Engineer: The target is the Legionellales nucleoid-associated protein Llan_1340: MDINQNLGNIMKEAQKMQQRMQEAQKQLSELVVKGVSGGGLVEVEMNGRHEVNKVKISPSLMDEEVEMMEDLVMAAYNDAARKVEQASKQKISELTAGLNIPTDFMKEDEKE

The starting nanobody is: EVQLVESGGGLVQAGGSLRLSCVASGISVENHNLAWYRQPPGNERDWVATILPRSTVYADSVKGRFTVSRDNAKNTLYLQMNSLEPEDTATYYCWDQRNDIWGQGTLVTVSS

Numbering each chain sequentially, how does it sit?

Analyst: The structures and binding effects here are computed estimates that experiments would have to confirm. The binder's CDR2, including Leu52, Arg54 and Ser55, meets the target's acidic loop at Glu64 and Glu65. Asn33 in CDR1 and Gln97 and Arg98 in CDR3 face a target helix carrying Met68, Asp71, Leu72 and Ala75. Binder Trp47 and Thr50 cover the target's Gly38 loop, and Val57 touches its Leu41.

Engineer: With that as the baseline, is p.Leu52Trp an improvement?

Analyst: No, it's predicted to be a large step backward. Leucine lies against the target's Glu64 and Leu72, while tryptophan yields no reliable pose. The indole may be too bulky for that space.

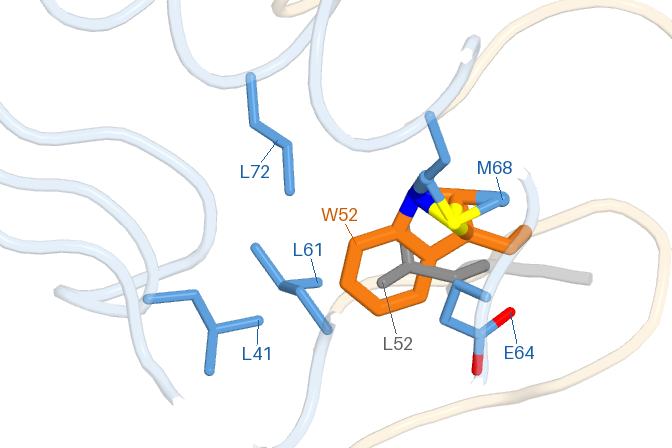
p.Leu52Trp near Glu64, Met68 and Leu72, with the old side chain gray, the new one orange and target residues blue. Throughout, dashed lines are the polar contacts of just the one model drawn; the text follows the consensus of the predictions, so the two can differ.

Engineer: True or false: p.Arg54His binds less tightly than the baseline.

Analyst: False; predicted binding is roughly equal. Histidine gives up the salt bridge to the target's Glu65 and the hydrogen bond to Asp63's backbone, but keeps its own backbone bond to Glu64. Arginine's extra contacts appear dispensable, though the baseline retains it.

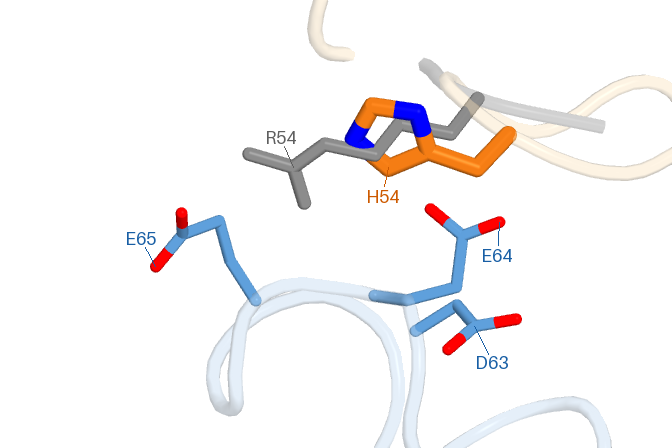
p.Arg54His with the target's Asp63, Glu64 and Glu65.

Engineer: Is the interaction likely to be reinforced by p.Thr50Leu/p.Gln97Leu?

Analyst: No, likely badly undermined. Thr50 touches the target's Gly38, and Gln97 hydrogen-bonds to Asp71's backbone. With two nonpolar leucines there, no convincing complex emerges, and either swap could be responsible.

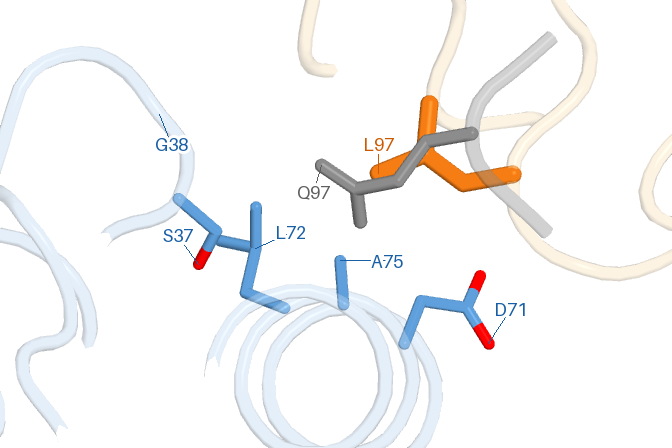
p.Gln97Leu near the target's Gly38, Asp71 and Ala75.

Engineer: Does p.Asn33Pro strengthen or weaken the complex?

Analyst: It's predicted to strengthen it, giving a new baseline. Asparagine hydrogen-bonds to the target's Met68 backbone and touches Leu72, whereas proline rests against Met68 and Asp71. Gln97 also trades its bond to Asp71 for one to Gly38's backbone. Proline's compact ring may suit the helix surface or stiffen CDR1.

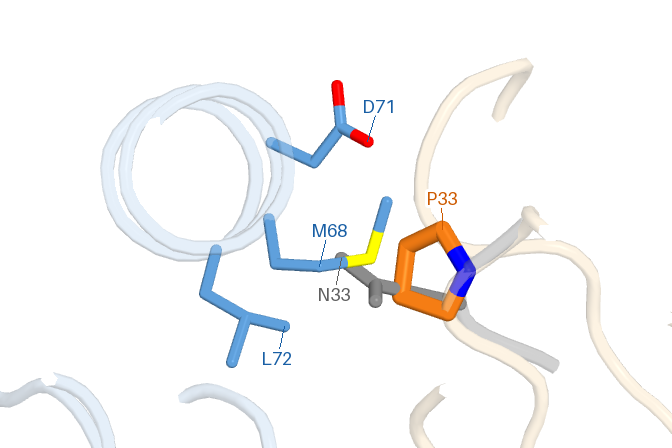
p.Asn33Pro with the target's Met68, Asp71 and Leu72.

Engineer: Would you expect p.Pro53Arg/p.Gln97Tyr to help engagement?

Analyst: Yes, it should help, and both swaps join the baseline. Position 53 exchanges contact with the target's Met68 for a salt bridge to Glu65 and a backbone bond to Glu64. Tyr97 keeps the Gly38 bond and spreads across Ser37, Gly38, Leu72 and Ala75. Charge pairing and broader coverage are both plausible explanations, but this design can't separate them.

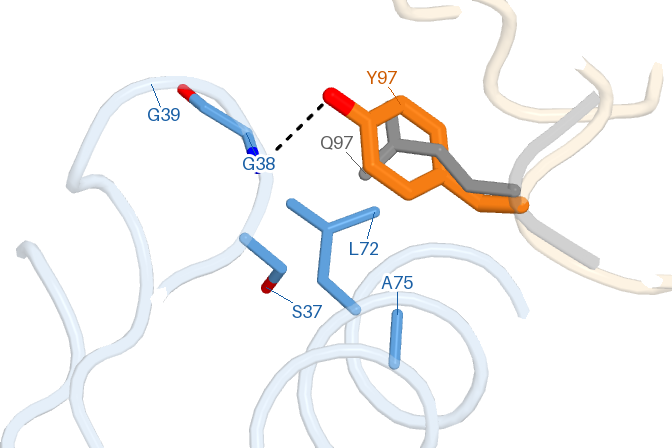
p.Gln97Tyr among the target's Ser37, Gly38, Leu72 and Ala75.

Engineer: What's the binding verdict on p.Leu52Val/p.Arg98His?

Analyst: Unfavorable: much weaker predicted binding. No dependable pose is found. Valine has less reach toward the target's Leu72, and mostly neutral histidine is a poor substitute in Arg98's salt bridge with Asp71. Either could matter.

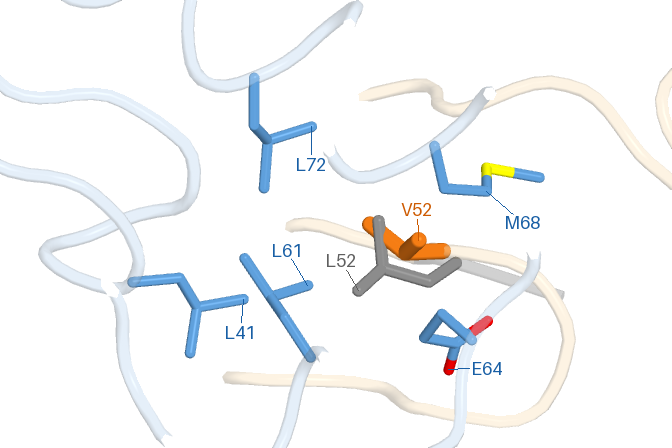
p.Leu52Val laid onto the earlier design's pose, near the target's Glu64, Met68 and Leu72.

Engineer: Does p.Asn31Leu, in CDR1, improve on the baseline?

Analyst: No, it's predicted to be on par, so the baseline stands. Both side chains only graze the target's Met68, probably leaving leucine little to bury.

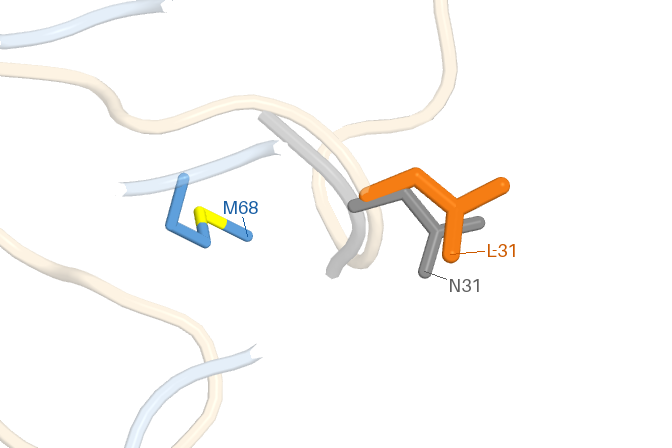
p.Asn31Leu with the target's Met68.

Engineer: True or false: p.Asn31Tyr loosens binding.

Analyst: False; computed binding is about the same, and Asn31 stays. Even an aromatic ring just brushes the target's Met68, suggesting this position is peripheral.

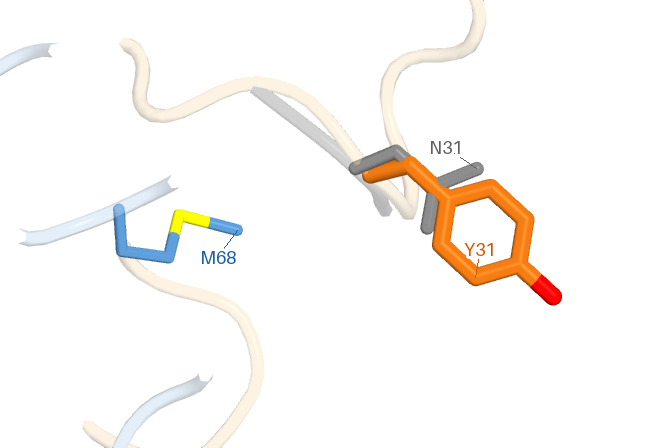
p.Asn31Tyr with the target's Met68.

Engineer: Is p.Glu30Leu likely to reinforce the interaction?

Analyst: No, it's likely left as is, and the swap isn't kept. Removing a negative charge could help against an acidic surface, but either residue at this CDR1 position scarcely reaches the target's Met68.

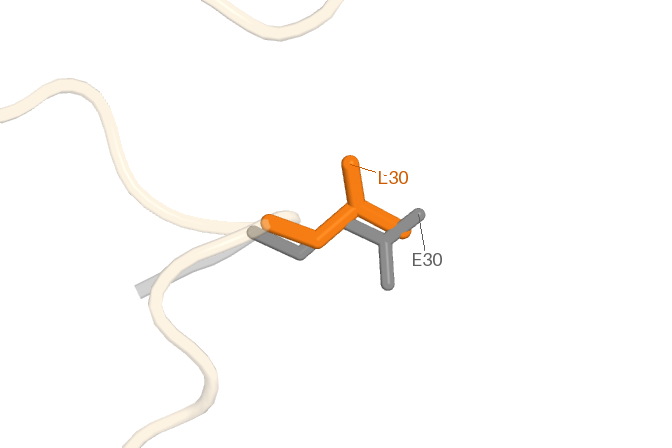
p.Glu30Leu, with no target residue close enough to be drawn.

Engineer: Does p.Ser55Gly/p.Tyr97Trp make the complex stronger or weaker?

Analyst: Far weaker, by prediction. Glycine loses both of serine's hydrogen bonds to the target's Glu64. The pose shifts, with Trp97 against Glu67, Met68 and Asp71 instead of the Gly38 patch. Binder Leu52 leaves Leu72 for Leu41, Ser60 and Met68, but those new contacts apparently don't compensate.

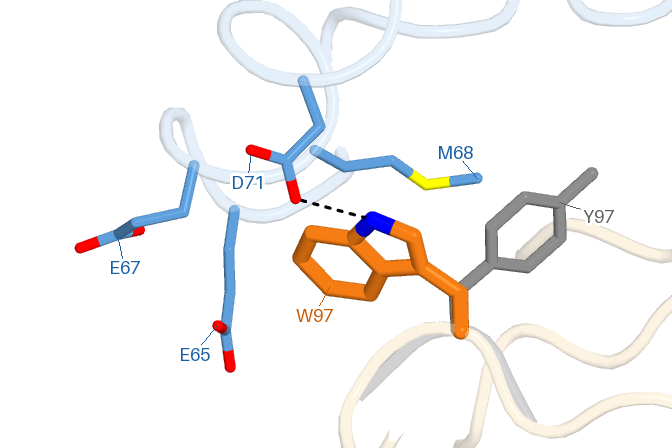
p.Tyr97Trp near the target's Glu67, Met68 and Asp71, with the old binder laid onto the new pose.

Engineer: Should p.Pro33Leu/p.Arg53Gly help the binder engage?

Analyst: No, it should hinder engagement. Leu33 keeps the target's Met68 but trades Asp71 for Leu72, and Gly53 retains only the backbone bond to Glu64. Both Glu65 salt bridges, from positions 53 and 54, disappear, as do the Thr50–Gly38 and Leu52–Leu72 contacts. Neither swap can be singled out.

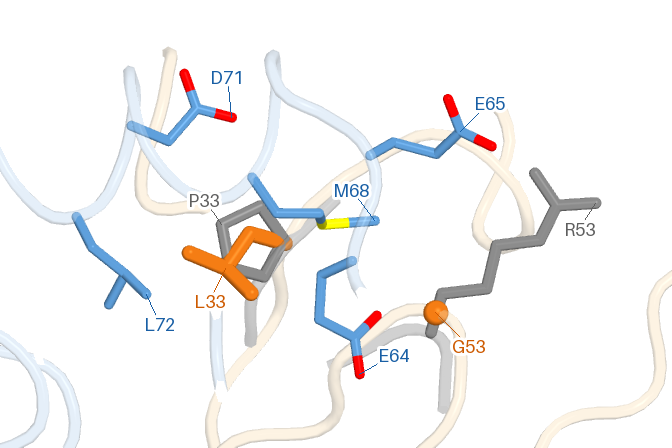
p.Pro33Leu/p.Arg53Gly with the target's Glu64, Glu65, Met68, Asp71 and Leu72.

Engineer: What's the verdict on p.Ser55Gly alone?

Analyst: Strongly unfavorable for predicted binding. The binder has no well-defined placement, so this swap could by itself account for the earlier pair's decline. Glycine lacks the hydroxyl that bonds to the target's Glu64 and may also make CDR2 too flexible.

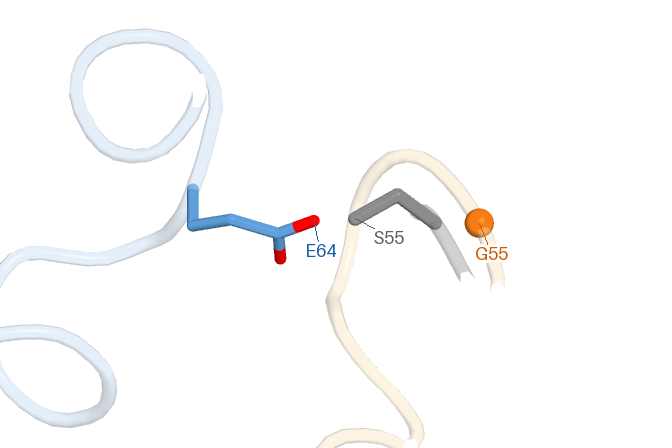
p.Ser55Gly laid onto the earlier design's pose, beside the target's Glu64.

Engineer: Is p.Leu52Lys an improvement?

Analyst: No, it's a major predicted setback. No trustworthy pose results. Although the target's Glu64 is acidic, leucine also touches Leu72, and burying a charge there is probably costly.

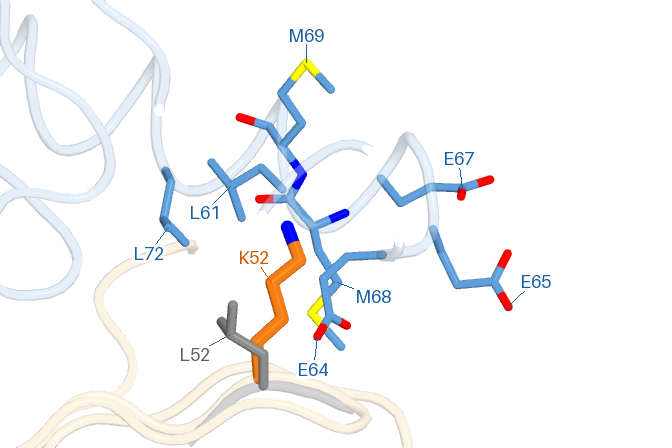
p.Leu52Lys laid onto the earlier design's pose, near the target's Glu64, Met68 and Leu72.

Engineer: True or false: p.Pro33Val/p.Leu52Gly binds less tightly than the baseline.

Analyst: True, it's modelled to bind far less tightly. Val33 touches the target's Met68 and Leu72 but loses Asp71, while Gly52 only skims Glu64 and Met68. A new salt bridge from binder Asp100 to target Arg82 doesn't rescue it. I suspect the space leucine vacates, though Val33 may contribute.

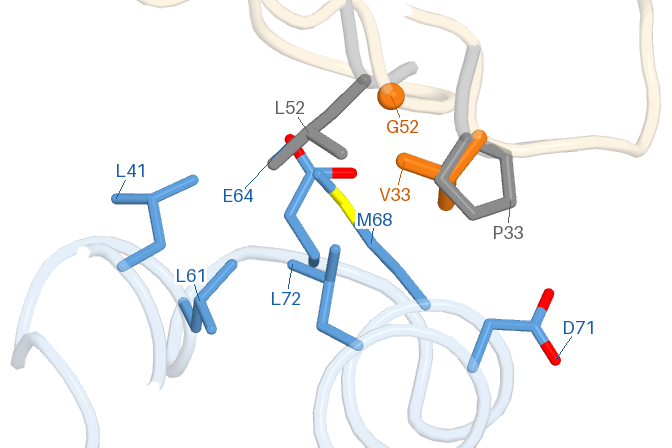
p.Pro33Val/p.Leu52Gly with the target's Glu64, Met68, Asp71 and Leu72.

Engineer: Is p.Arg53His/p.Tyr97Val likely to reinforce binding?

Analyst: No, it's likely unchanged, and the baseline holds. His53 replaces the salt bridge to the target's Glu65 with a hydrogen bond. Val97 loses tyrosine's broad coverage and Gly38 bond, making only glancing contact with the helix. The Asp100–Arg82 bridge appears again, but the contacts don't clearly explain why losing tyrosine is tolerated.

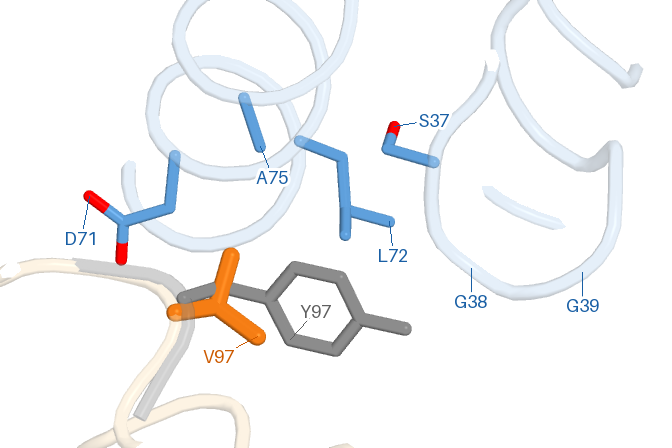
p.Tyr97Val near the target's Gly38, Leu72 and Ala75.

Engineer: Does p.Ser55Thr/p.Trp95Phe strengthen or weaken the complex?

Analyst: It strengthens it in the predictions, and both swaps stay. Threonine preserves both hydrogen bonds to the target's Glu64. In CDR3, Trp95 hardly reaches Ala75, and Phe95 makes no lasting contact. Binder Thr50 gains a bond to Gly38's backbone, and Asp100 pairs with Arg82. Threonine's branching might steady CDR2, or the smaller ring might let the binder settle, but neither is isolated.

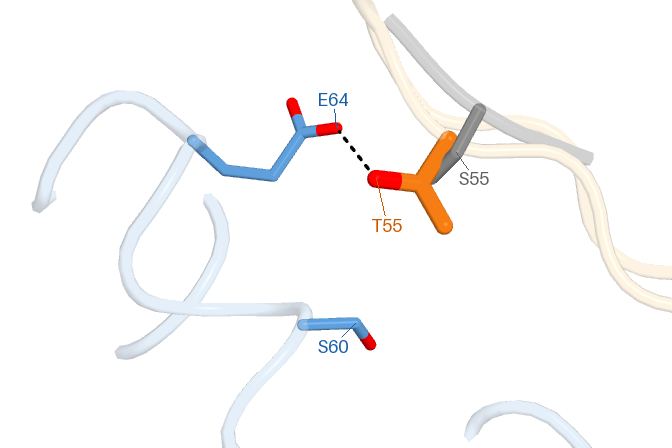
p.Ser55Thr with the target's Ser60 and Glu64.

Engineer: Which design comes out best?

Analyst: That last one, p.Asn33Pro/p.Pro53Arg/p.Ser55Thr/p.Trp95Phe/p.Gln97Tyr, is predicted to bind far better than the start, with a confidently modelled interface. Its sequence is: EVQLVESGGGLVQAGGSLRLSCVASGISVENHPLAWYRQPPGNERDWVATILRRTTVYADSVKGRFTVSRDNAKNTLYLQMNSLEPEDTATYYCFDYRNDIWGQGTLVTVSS

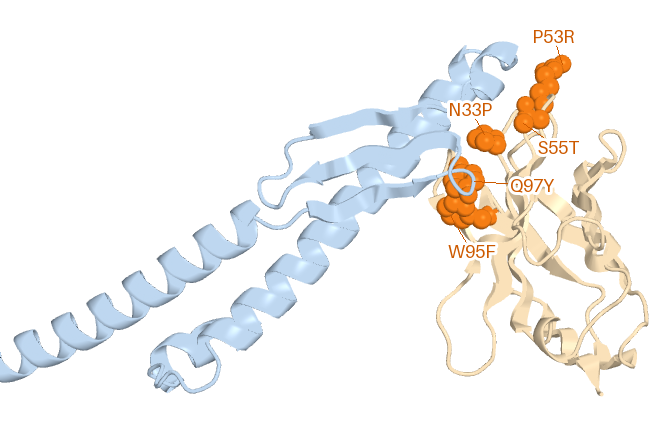
The whole final complex, with the target pale blue, the binder pale orange and side chains that differ from the start as orange spheres.

Engineer: So what does this target want from a binder?

Analyst: The predictions favor two CDR2 anchors: a medium-sized hydrophobic leucine at 52, against the target's Glu64, Met68 and Leu72, and a small hydroxyl side chain at 55, bonding to Glu64. They also favor proline at 33 against the helix. Arg53 and Tyr97 help as a pair, though histidine and valine together do about as well. Backbone bonds from 53 and 54 to Glu64 persist across different side chains, and arginine at 54 seems optional.

Binder Trp47 and Thr50 at the glycine loop and Arg98 at Asp71 are sensible to keep, though none is varied alone. The swaps at 30 and 31 offer no predicted gain. The predictions argue against glycine at 55 and against bulky or charged replacements at 52, and smaller residues there fare badly too, albeit only in paired swaps.